The target is a translation initiation factor 3 C-terminal domain-containing protein from Pentapetalae.

Target sequence: MDLKELKMGYNIDVHDYSVRLKAAQKFLKDGDKVKVIVNLKGRENEFRAKAVELLKQFQIDVGELATLEGKNFKDRNMFIVLVPNKILLQKAQDQPKEND

Starting minibinder sequence: QSLEERLRKAFREVAKEVRDEKNLSDAEKKDLRGYIKVVLLEQLLFISPNESNVTPKILVDAIDEIDIDKFLKDDEAAFDDLMKSIKKYLKNQ

Here is the predicted structure of the unmutated complex.
């Protein structure tokens, strides 16, 4: 189990967001933790609010692949840590595979 | 703990933090609204999608409708307005 880091700006465009979401899903399916970081340009609450909004949306979009392990919204590198949902991953691994 | 209970508690705590603020400028009110968003969006992180249909966009849009002067005067009344706005946006999904 490794910790993968994914960084984005609070104003990330749809394409770049999608790339990072797909990477997070792959890392989680591989059993890795994912730290999703939003770098802030300033300390104004307007930008902090946009960062938290983005991080929550990312958590929603990852869905049941992960559970929330941790967060930090107290400084300019705001982040969440997502861990693989062991129940979901174990359920998939326990299903018998069909032969060739 | 329900999302409404988490939001009410957090909203009340913000009101306590700013209770002694007087004569806020428009810029200070805008900053306060942003702070309310940060605090309440953080509470949303503790709620799984299976427990609530409230999205970060719905919450932000509802917070943008809060009358900050009303919040400073009567935070419980402003919270009731917030919940009405959230319910409104949920019906429009």
């Amino acid at each position: 189990m490794d910790l993968k880091e994914l960084k984005m700006g609070y104003n990330i465009d749809v394409h770049d967001y999608s790339v990072r979401l797909k990477a997070a899903q792959k890392f989680l399916k591989d059993g890795d933790k994912v730290k999703v970081i939003v770098n802030l340009k300033g300390r104004e609450n307007e930008f902090r609010a946009k960062a938290v909004e983005l991080l929550k949306q990312f958590q929603i979009d990852v869905g049941e692949l992960a559970t929330l392990e941790g967060k930090n919204f107290k400084d300019r590198n705001m982040f969440i840590v997502l861990v693989p949902n062991k129940i979901l991953l174990q359920k998939a691994q326990d299903q018998p595979k069909e032969n060739d | 703990q329900s999302l409404e209970e988490r939001l009410r508690k957090a909203f009340r705590e913000v009101a306590k933090e700013v209770r002694d603020e007087k004569n806020l400028s428009d810029a200070e009110k805008k900053d306060l609204r942003g702070y309310i968003k940060v605090v309440l969006l953080e509470q949303l992180l503790f709620i799984s999608p299976n427990e609530s249909n409230v999205t970060p966009k719905i919450l932000v849009d509802a917070i943008d409708e809060i009358d900050i002067d009303k919040f400073l005067k009567d935070d419980e009344a402003a919270f009731d307005d917030l919940m009405k706005s959230i319910k409104k946006y949920l019906k429009n999904q």

However plausible they seem, the structures and binding effects described here are computed predictions, not measurements.

## Mutant 1: position 41

The mutant with isoleucine in place of the binder's Leu41 is set against the parent, the best design so far, and its predicted binding is inferior. From the binder's second helix, leucine rests on target Ala49, Val52 and Glu53. Isoleucine trades Ala49 for Lys56, and although other contacts appear nearby, its earlier branching probably fits less well.

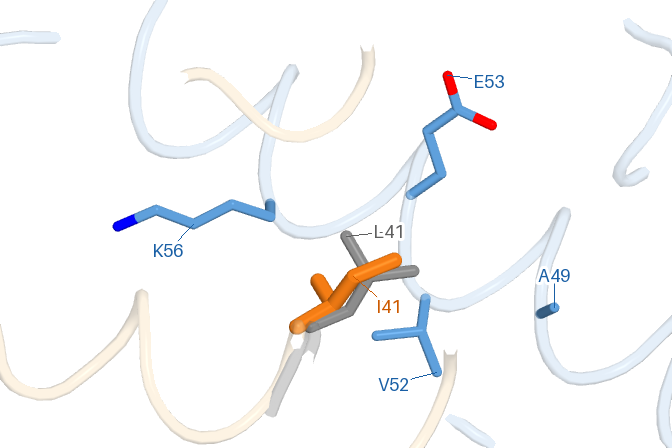
Isoleucine (orange) in place of Leu41 (gray), with target Ala49, Val52, Glu53 and Lys56 (blue). Each close-up shows one of several predicted models, with close polar atoms joined by dashes; the text counts only contacts that most of the models share.

## Mutant 2: position 41

With aspartate in place of Leu41, predicted affinity falls sharply. No reliable bound arrangement emerges, plausibly because a negative charge is poorly suited to covering target Ala49 and Val52 beside the acidic Glu53.

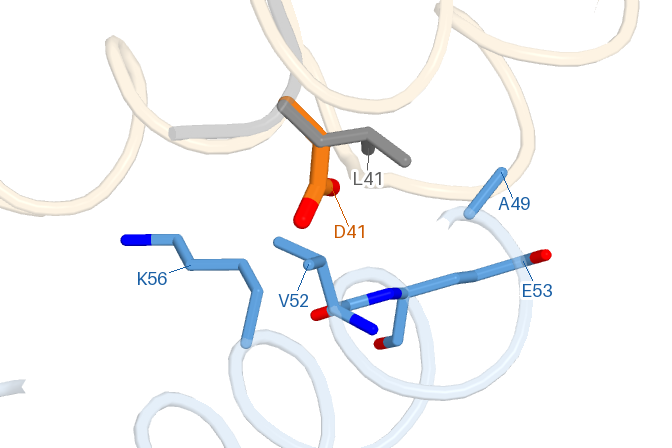
Aspartate in place of Leu41, overlaid on the parent's pose, with target Ala49, Val52, Glu53 and Lys56.

## Mutant 3: position 46

Glutamine in place of Phe46 shows reduced binding in the model. Both side chains, at the end of the second helix, lie against target Lys71, and binder Pro49 gains contact with target Gln59. Glutamine may give up the ring's broad surface without offering lysine a countercharge.

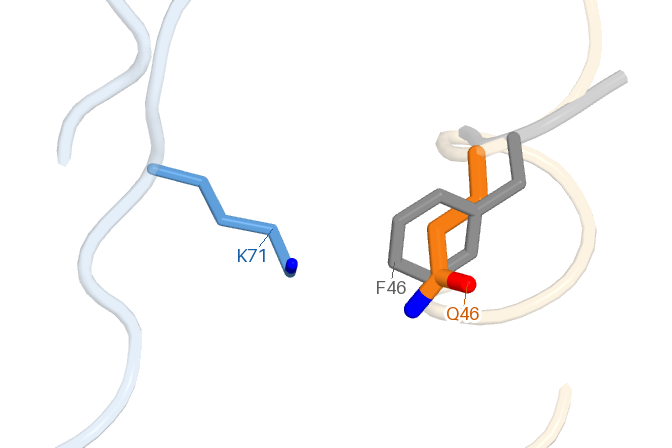
Glutamine in place of Phe46, with target Lys71.

## Mutant 4: position 57

All told, the mutant with leucine in place of Lys57 is expected to bind far more weakly, and it cannot be placed on the target with confidence. This third-helix lysine only grazes target Glu53. Its positive charge might help near that acid, but so light a contact hardly explains the loss.

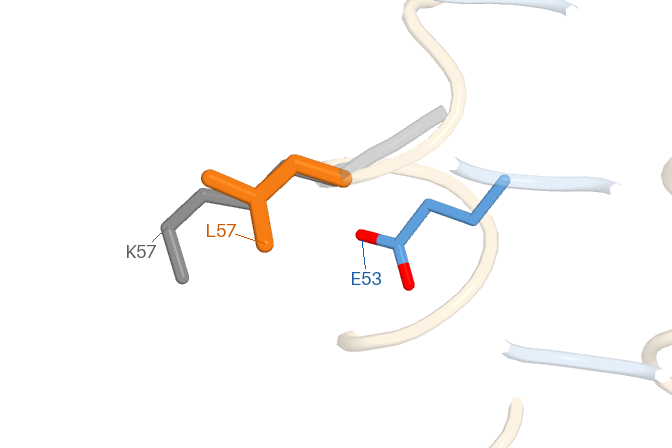
Leucine in place of Lys57, overlaid on the parent's pose, with target Glu53.

## Mutant 5: position 47

Methionine in place of Ile47 weakens predicted affinity. Either residue hydrogen-bonds to target Lys56 through the backbone of this binder loop, so the contacts leave the decline unexplained.

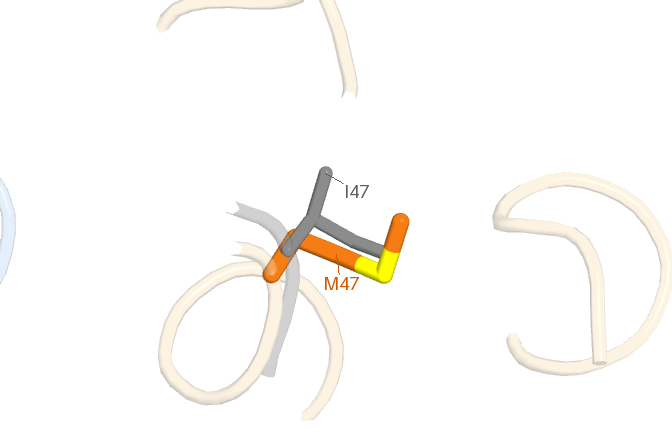
Methionine in place of Ile47, with no target residue near enough to draw.

## Mutant 6: position 41

Set against the parent, the mutant with alanine in place of Leu41 is far inferior in computed binding. Its placement is uncertain, and a lone methyl group presumably cannot fill the space over target Ala49, Val52 and Glu53.

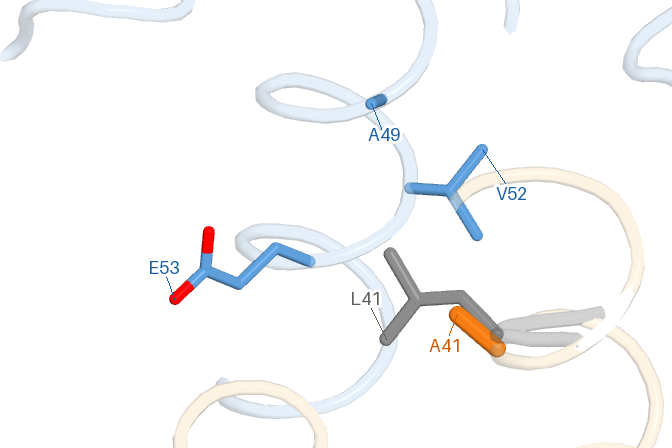
Alanine in place of Leu41, overlaid on the parent's pose, with target Ala49, Val52 and Glu53.

## Mutant 7: position 31

With tyrosine in place of Asp31, modelled affinity drops steeply. The aspartate, in the second helix, sits against target Asn45 and hydrogen-bonds to it. Tyrosine yields no dependable complex, perhaps because its bulky ring cannot reproduce a carboxylate's close polar fit.

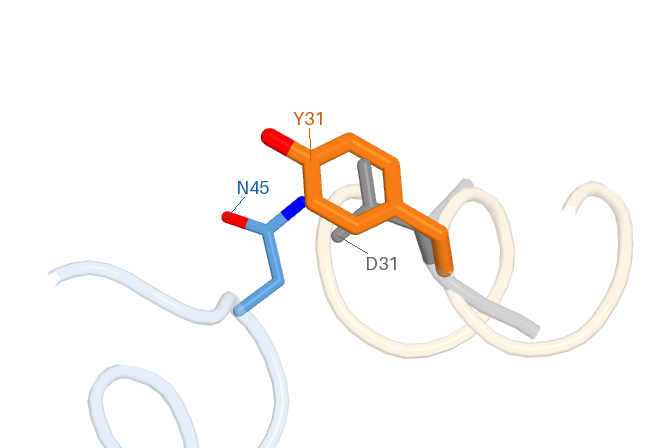
Tyrosine in place of Asp31, with target Asn45.

## Mutant 8: position 41

Phenylalanine in place of Leu41 shows greatly reduced predicted binding. The ring keeps target Val52 and Glu53 but, like isoleucine, loses Ala49. Being nonpolar is apparently not enough here: shape matters too.

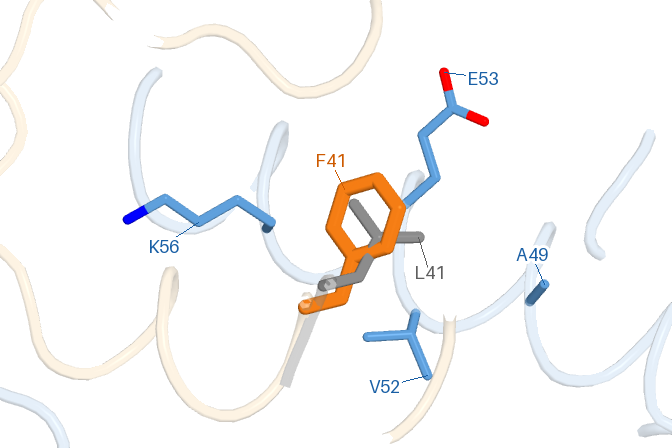
Phenylalanine in place of Leu41, with target Ala49, Val52, Glu53 and Lys56.

## Mutant 9: position 90

Overall, the mutant with lysine in place of Leu90 is expected to bind about as well as the parent. Neither residue, in the fifth helix, makes lasting contact with the target, which may be why the new charge matters so little. The parent is kept.

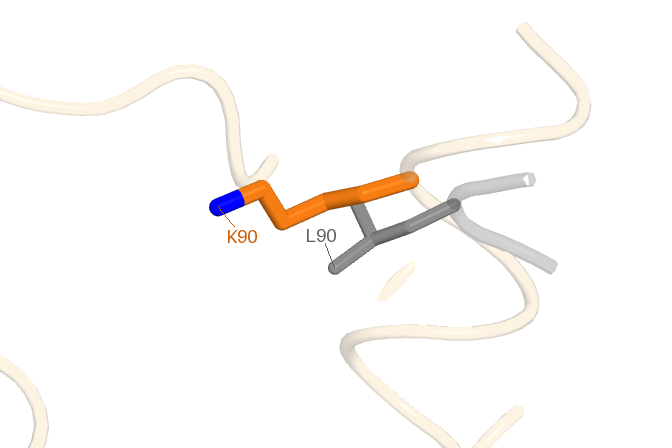
Lysine in place of Leu90, with no target residue near enough to draw.

## Mutant 10: position 46

Glutamate in place of Phe46 improves predicted affinity, and this mutant becomes the parent. Glutamate still lies against target Lys71 and adds a salt bridge to it. Binder Pro49 also meets target Gln59, but it did so in the glutamine mutant too. Since glutamine is similar in size yet neutral, charge is the likely source of the gain.

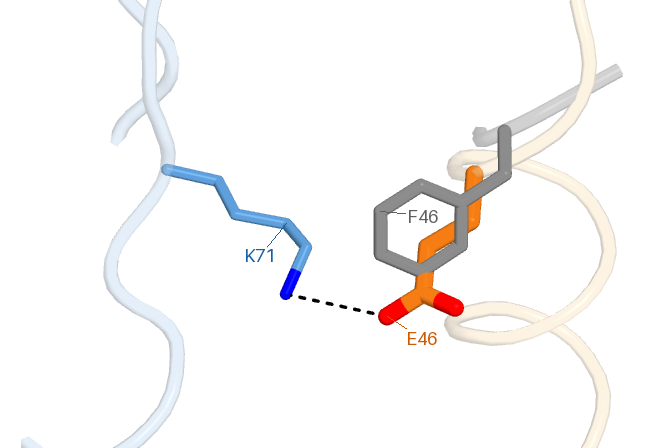
Glutamate in place of Phe46, with target Lys71.

## Mutant 11: position 52

The mutant with threonine in place of Ser52 is compared with the new parent, and its predicted binding is superior, so the mutation is carried forward. Neither loop residue touches the target consistently. The extra methyl group could steady the loop, but the contacts offer no explanation.

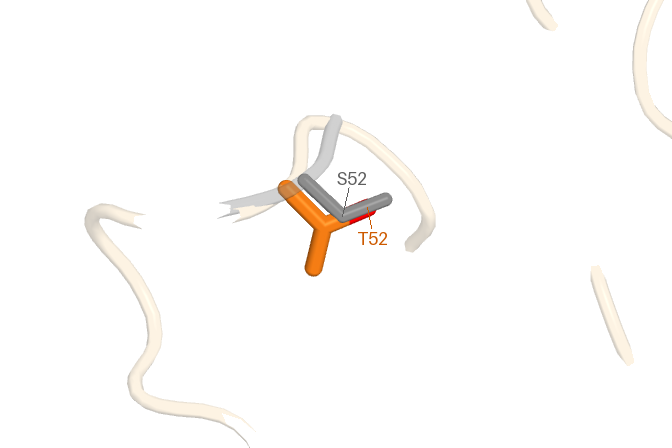
Threonine in place of Ser52, with no target residue near enough to draw.

## Mutant 12: position 34

With threonine in place of Gly34, computed affinity falls a long way, and the binding mode becomes unclear. Glycine just brushes target Asn45 and Ala49 from the second helix. Having no side chain may let it approach closely where a branched residue would crowd the target.

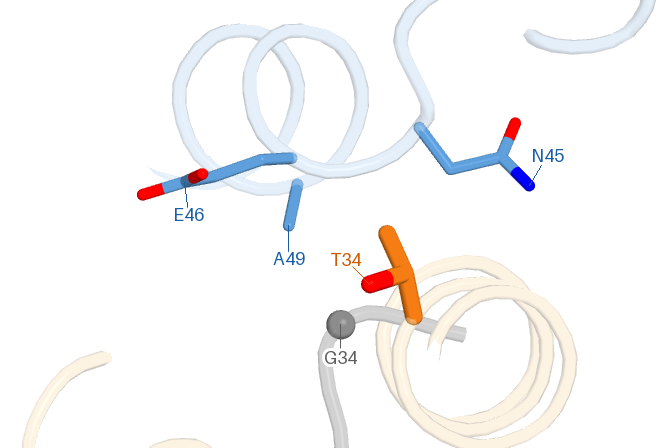
Threonine in place of Gly34, with target Asn45, Glu46 and Ala49.

## Mutant 13: position 31

Glutamate in place of Asp31 shows essentially unchanged binding in the model. It preserves the packing and hydrogen bond with target Asn45 and adds backbone hydrogen bonds with that residue, to no evident benefit. Either acid seems to suit this spot, and aspartate stays.

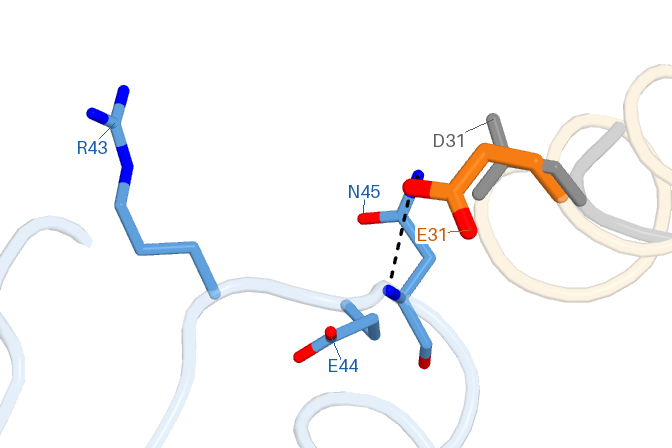
Glutamate in place of Asp31, with target Arg43, Glu44 and Asn45.

## Mutant 14: position 44

On balance, the mutant with lysine in place of Leu44 is predicted to bind much more weakly. Leucine, late in the second helix, leans on target Lys56 and hydrogen-bonds to it through the backbone. The mutant has no convincing docked structure, possibly because the two lysines repel.

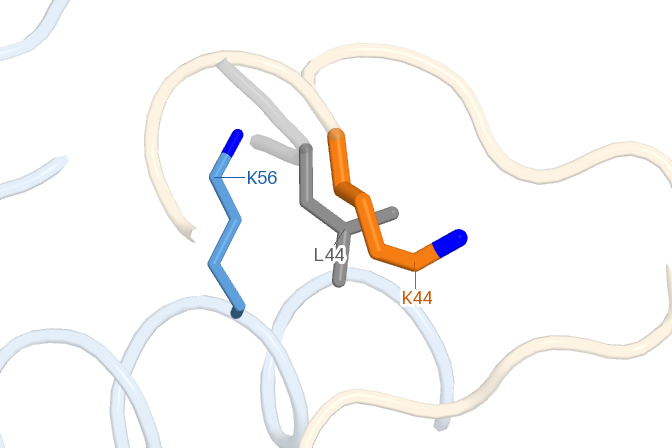
Lysine in place of Leu44, with target Lys56.

## Mutant 15: position 41

Asparagine in place of Leu41 severely weakens modelled affinity. Leucine's hold on target Ala49, Val52 and Glu53 gives way to an uncertain arrangement. Asparagine is neutral and branches like leucine, which suggests that polarity is unwelcome here even without a charge.

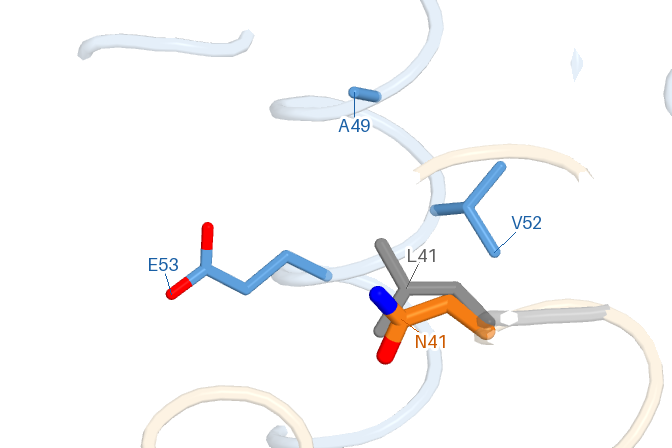
Asparagine in place of Leu41, overlaid on the parent's pose, with target Ala49, Val52 and Glu53.

## Mutant 16: position 42

Next to the parent, the mutant with isoleucine in place of Glu42 is far inferior in predicted binding, with no trustworthy placement. This second-helix glutamate rests on target Phe73, and in the starting design it also formed a salt bridge with target Lys71. Isoleucine may lack the reach or the charge that this site favors.

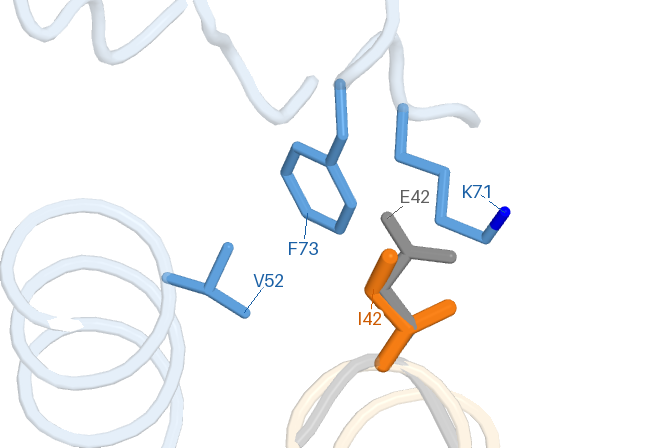
Isoleucine in place of Glu42, overlaid on the parent's pose, with target Val52, Lys71 and Phe73.

## Mutant 17: position 56

With aspartate in place of Pro56, expected affinity plunges. Proline, in the third helix, nestles against target Glu53, Lys56, Gln57 and Ile60. Aspartate leaves the complex poorly defined, probably because it replaces a compact nonpolar ring with a negative charge near Glu53.

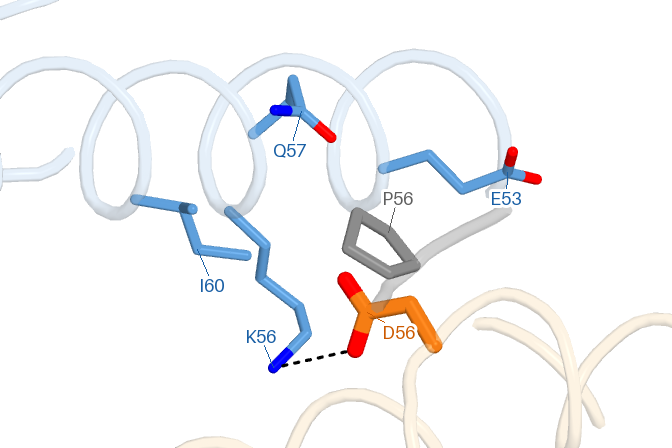
Aspartate in place of Pro56, with target Glu53, Lys56, Gln57 and Ile60.

## Mutant 18: position 75

Proline in place of Asp75 shows about the same predicted binding as the parent. Proline often disrupts helices, but this fifth-helix position appears to tolerate it, and neither residue steadily engages the target. The mutation is not kept.

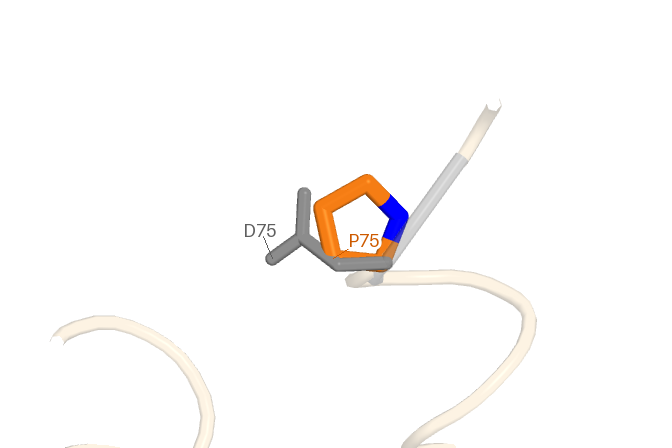
Proline in place of Asp75, with no target residue near enough to draw.

## Mutant 19: position 45

All told, the mutant with methionine in place of Leu45 is predicted to bind more strongly, and it is kept. From the second helix, both residues touch target Leu55, Lys56, Leu68, Phe73 and Ile80. The partners are unchanged, so flexible methionine may simply settle better into this largely hydrophobic pocket. Binder Glu46 stops packing against target Lys71 but retains the salt bridge.

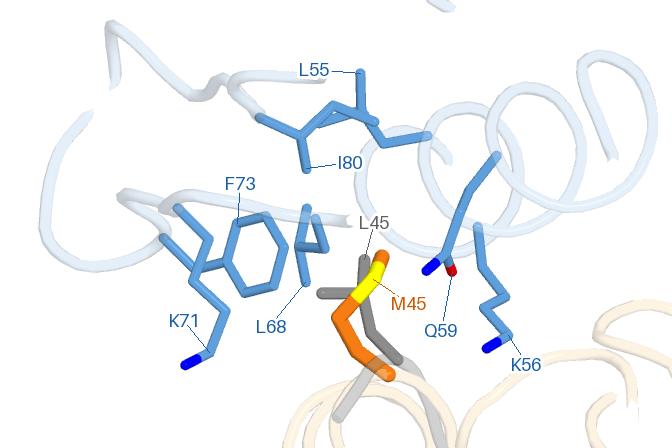
Methionine in place of Leu45, with target Leu55, Lys56, Gln59, Leu68, Lys71, Phe73 and Ile80.

## The resulting design

The best design carries methionine in place of Leu45, glutamate in place of Phe46 and threonine in place of Ser52. Its interface is modelled with confidence, and its predicted binding is far better than that of the starting design.

Final sequence: QSLEERLRKAFREVAKEVRDEKNLSDAEKKDLRGYIKVVLLEQLMEISPNETNVTPKILVDAIDEIDIDKFLKDDEAAFDDLMKSIKKYLKNQ

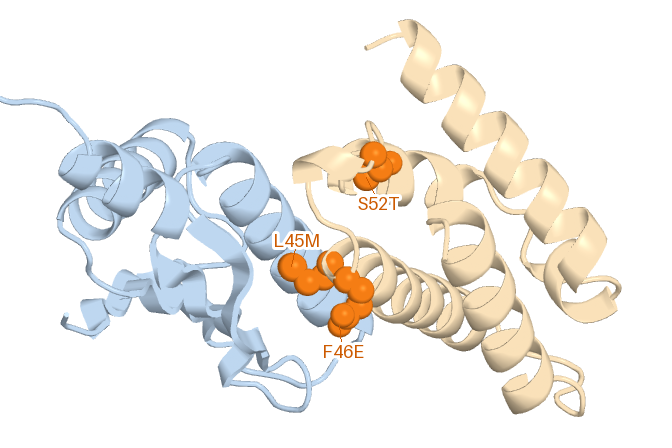
The final complex, with the target pale blue, the binder pale orange and the mutated side chains as orange spheres.

The predictions favor a well-fitted nonpolar center on the binder's second helix. Leu41 covers target Ala49, Val52 and Glu53, Leu44 lies on target Lys56, and Met45 occupies the pocket around target Leu55, Leu68, Phe73 and Ile80. The third helix adds Pro56 against target Glu53, Lys56, Gln57 and Ile60.

Around that center, the models prefer an acid at binder position 31 for target Asn45 and glutamate at 46 for target Lys71. They also favor keeping binder Glu42 against target Phe73, Gly34 where space seems tight, and Lys57 near target Glu53. In the binder's loop, Ile47 and Thr52 are preferred for reasons the contacts do not reveal.

The changes to avoid, by these predictions, are smaller, polar, aromatic or differently branched residues at binder position 41, a bulky ring at 31, a branched side chain at 34, positive charge at 44 and negative charge at 56.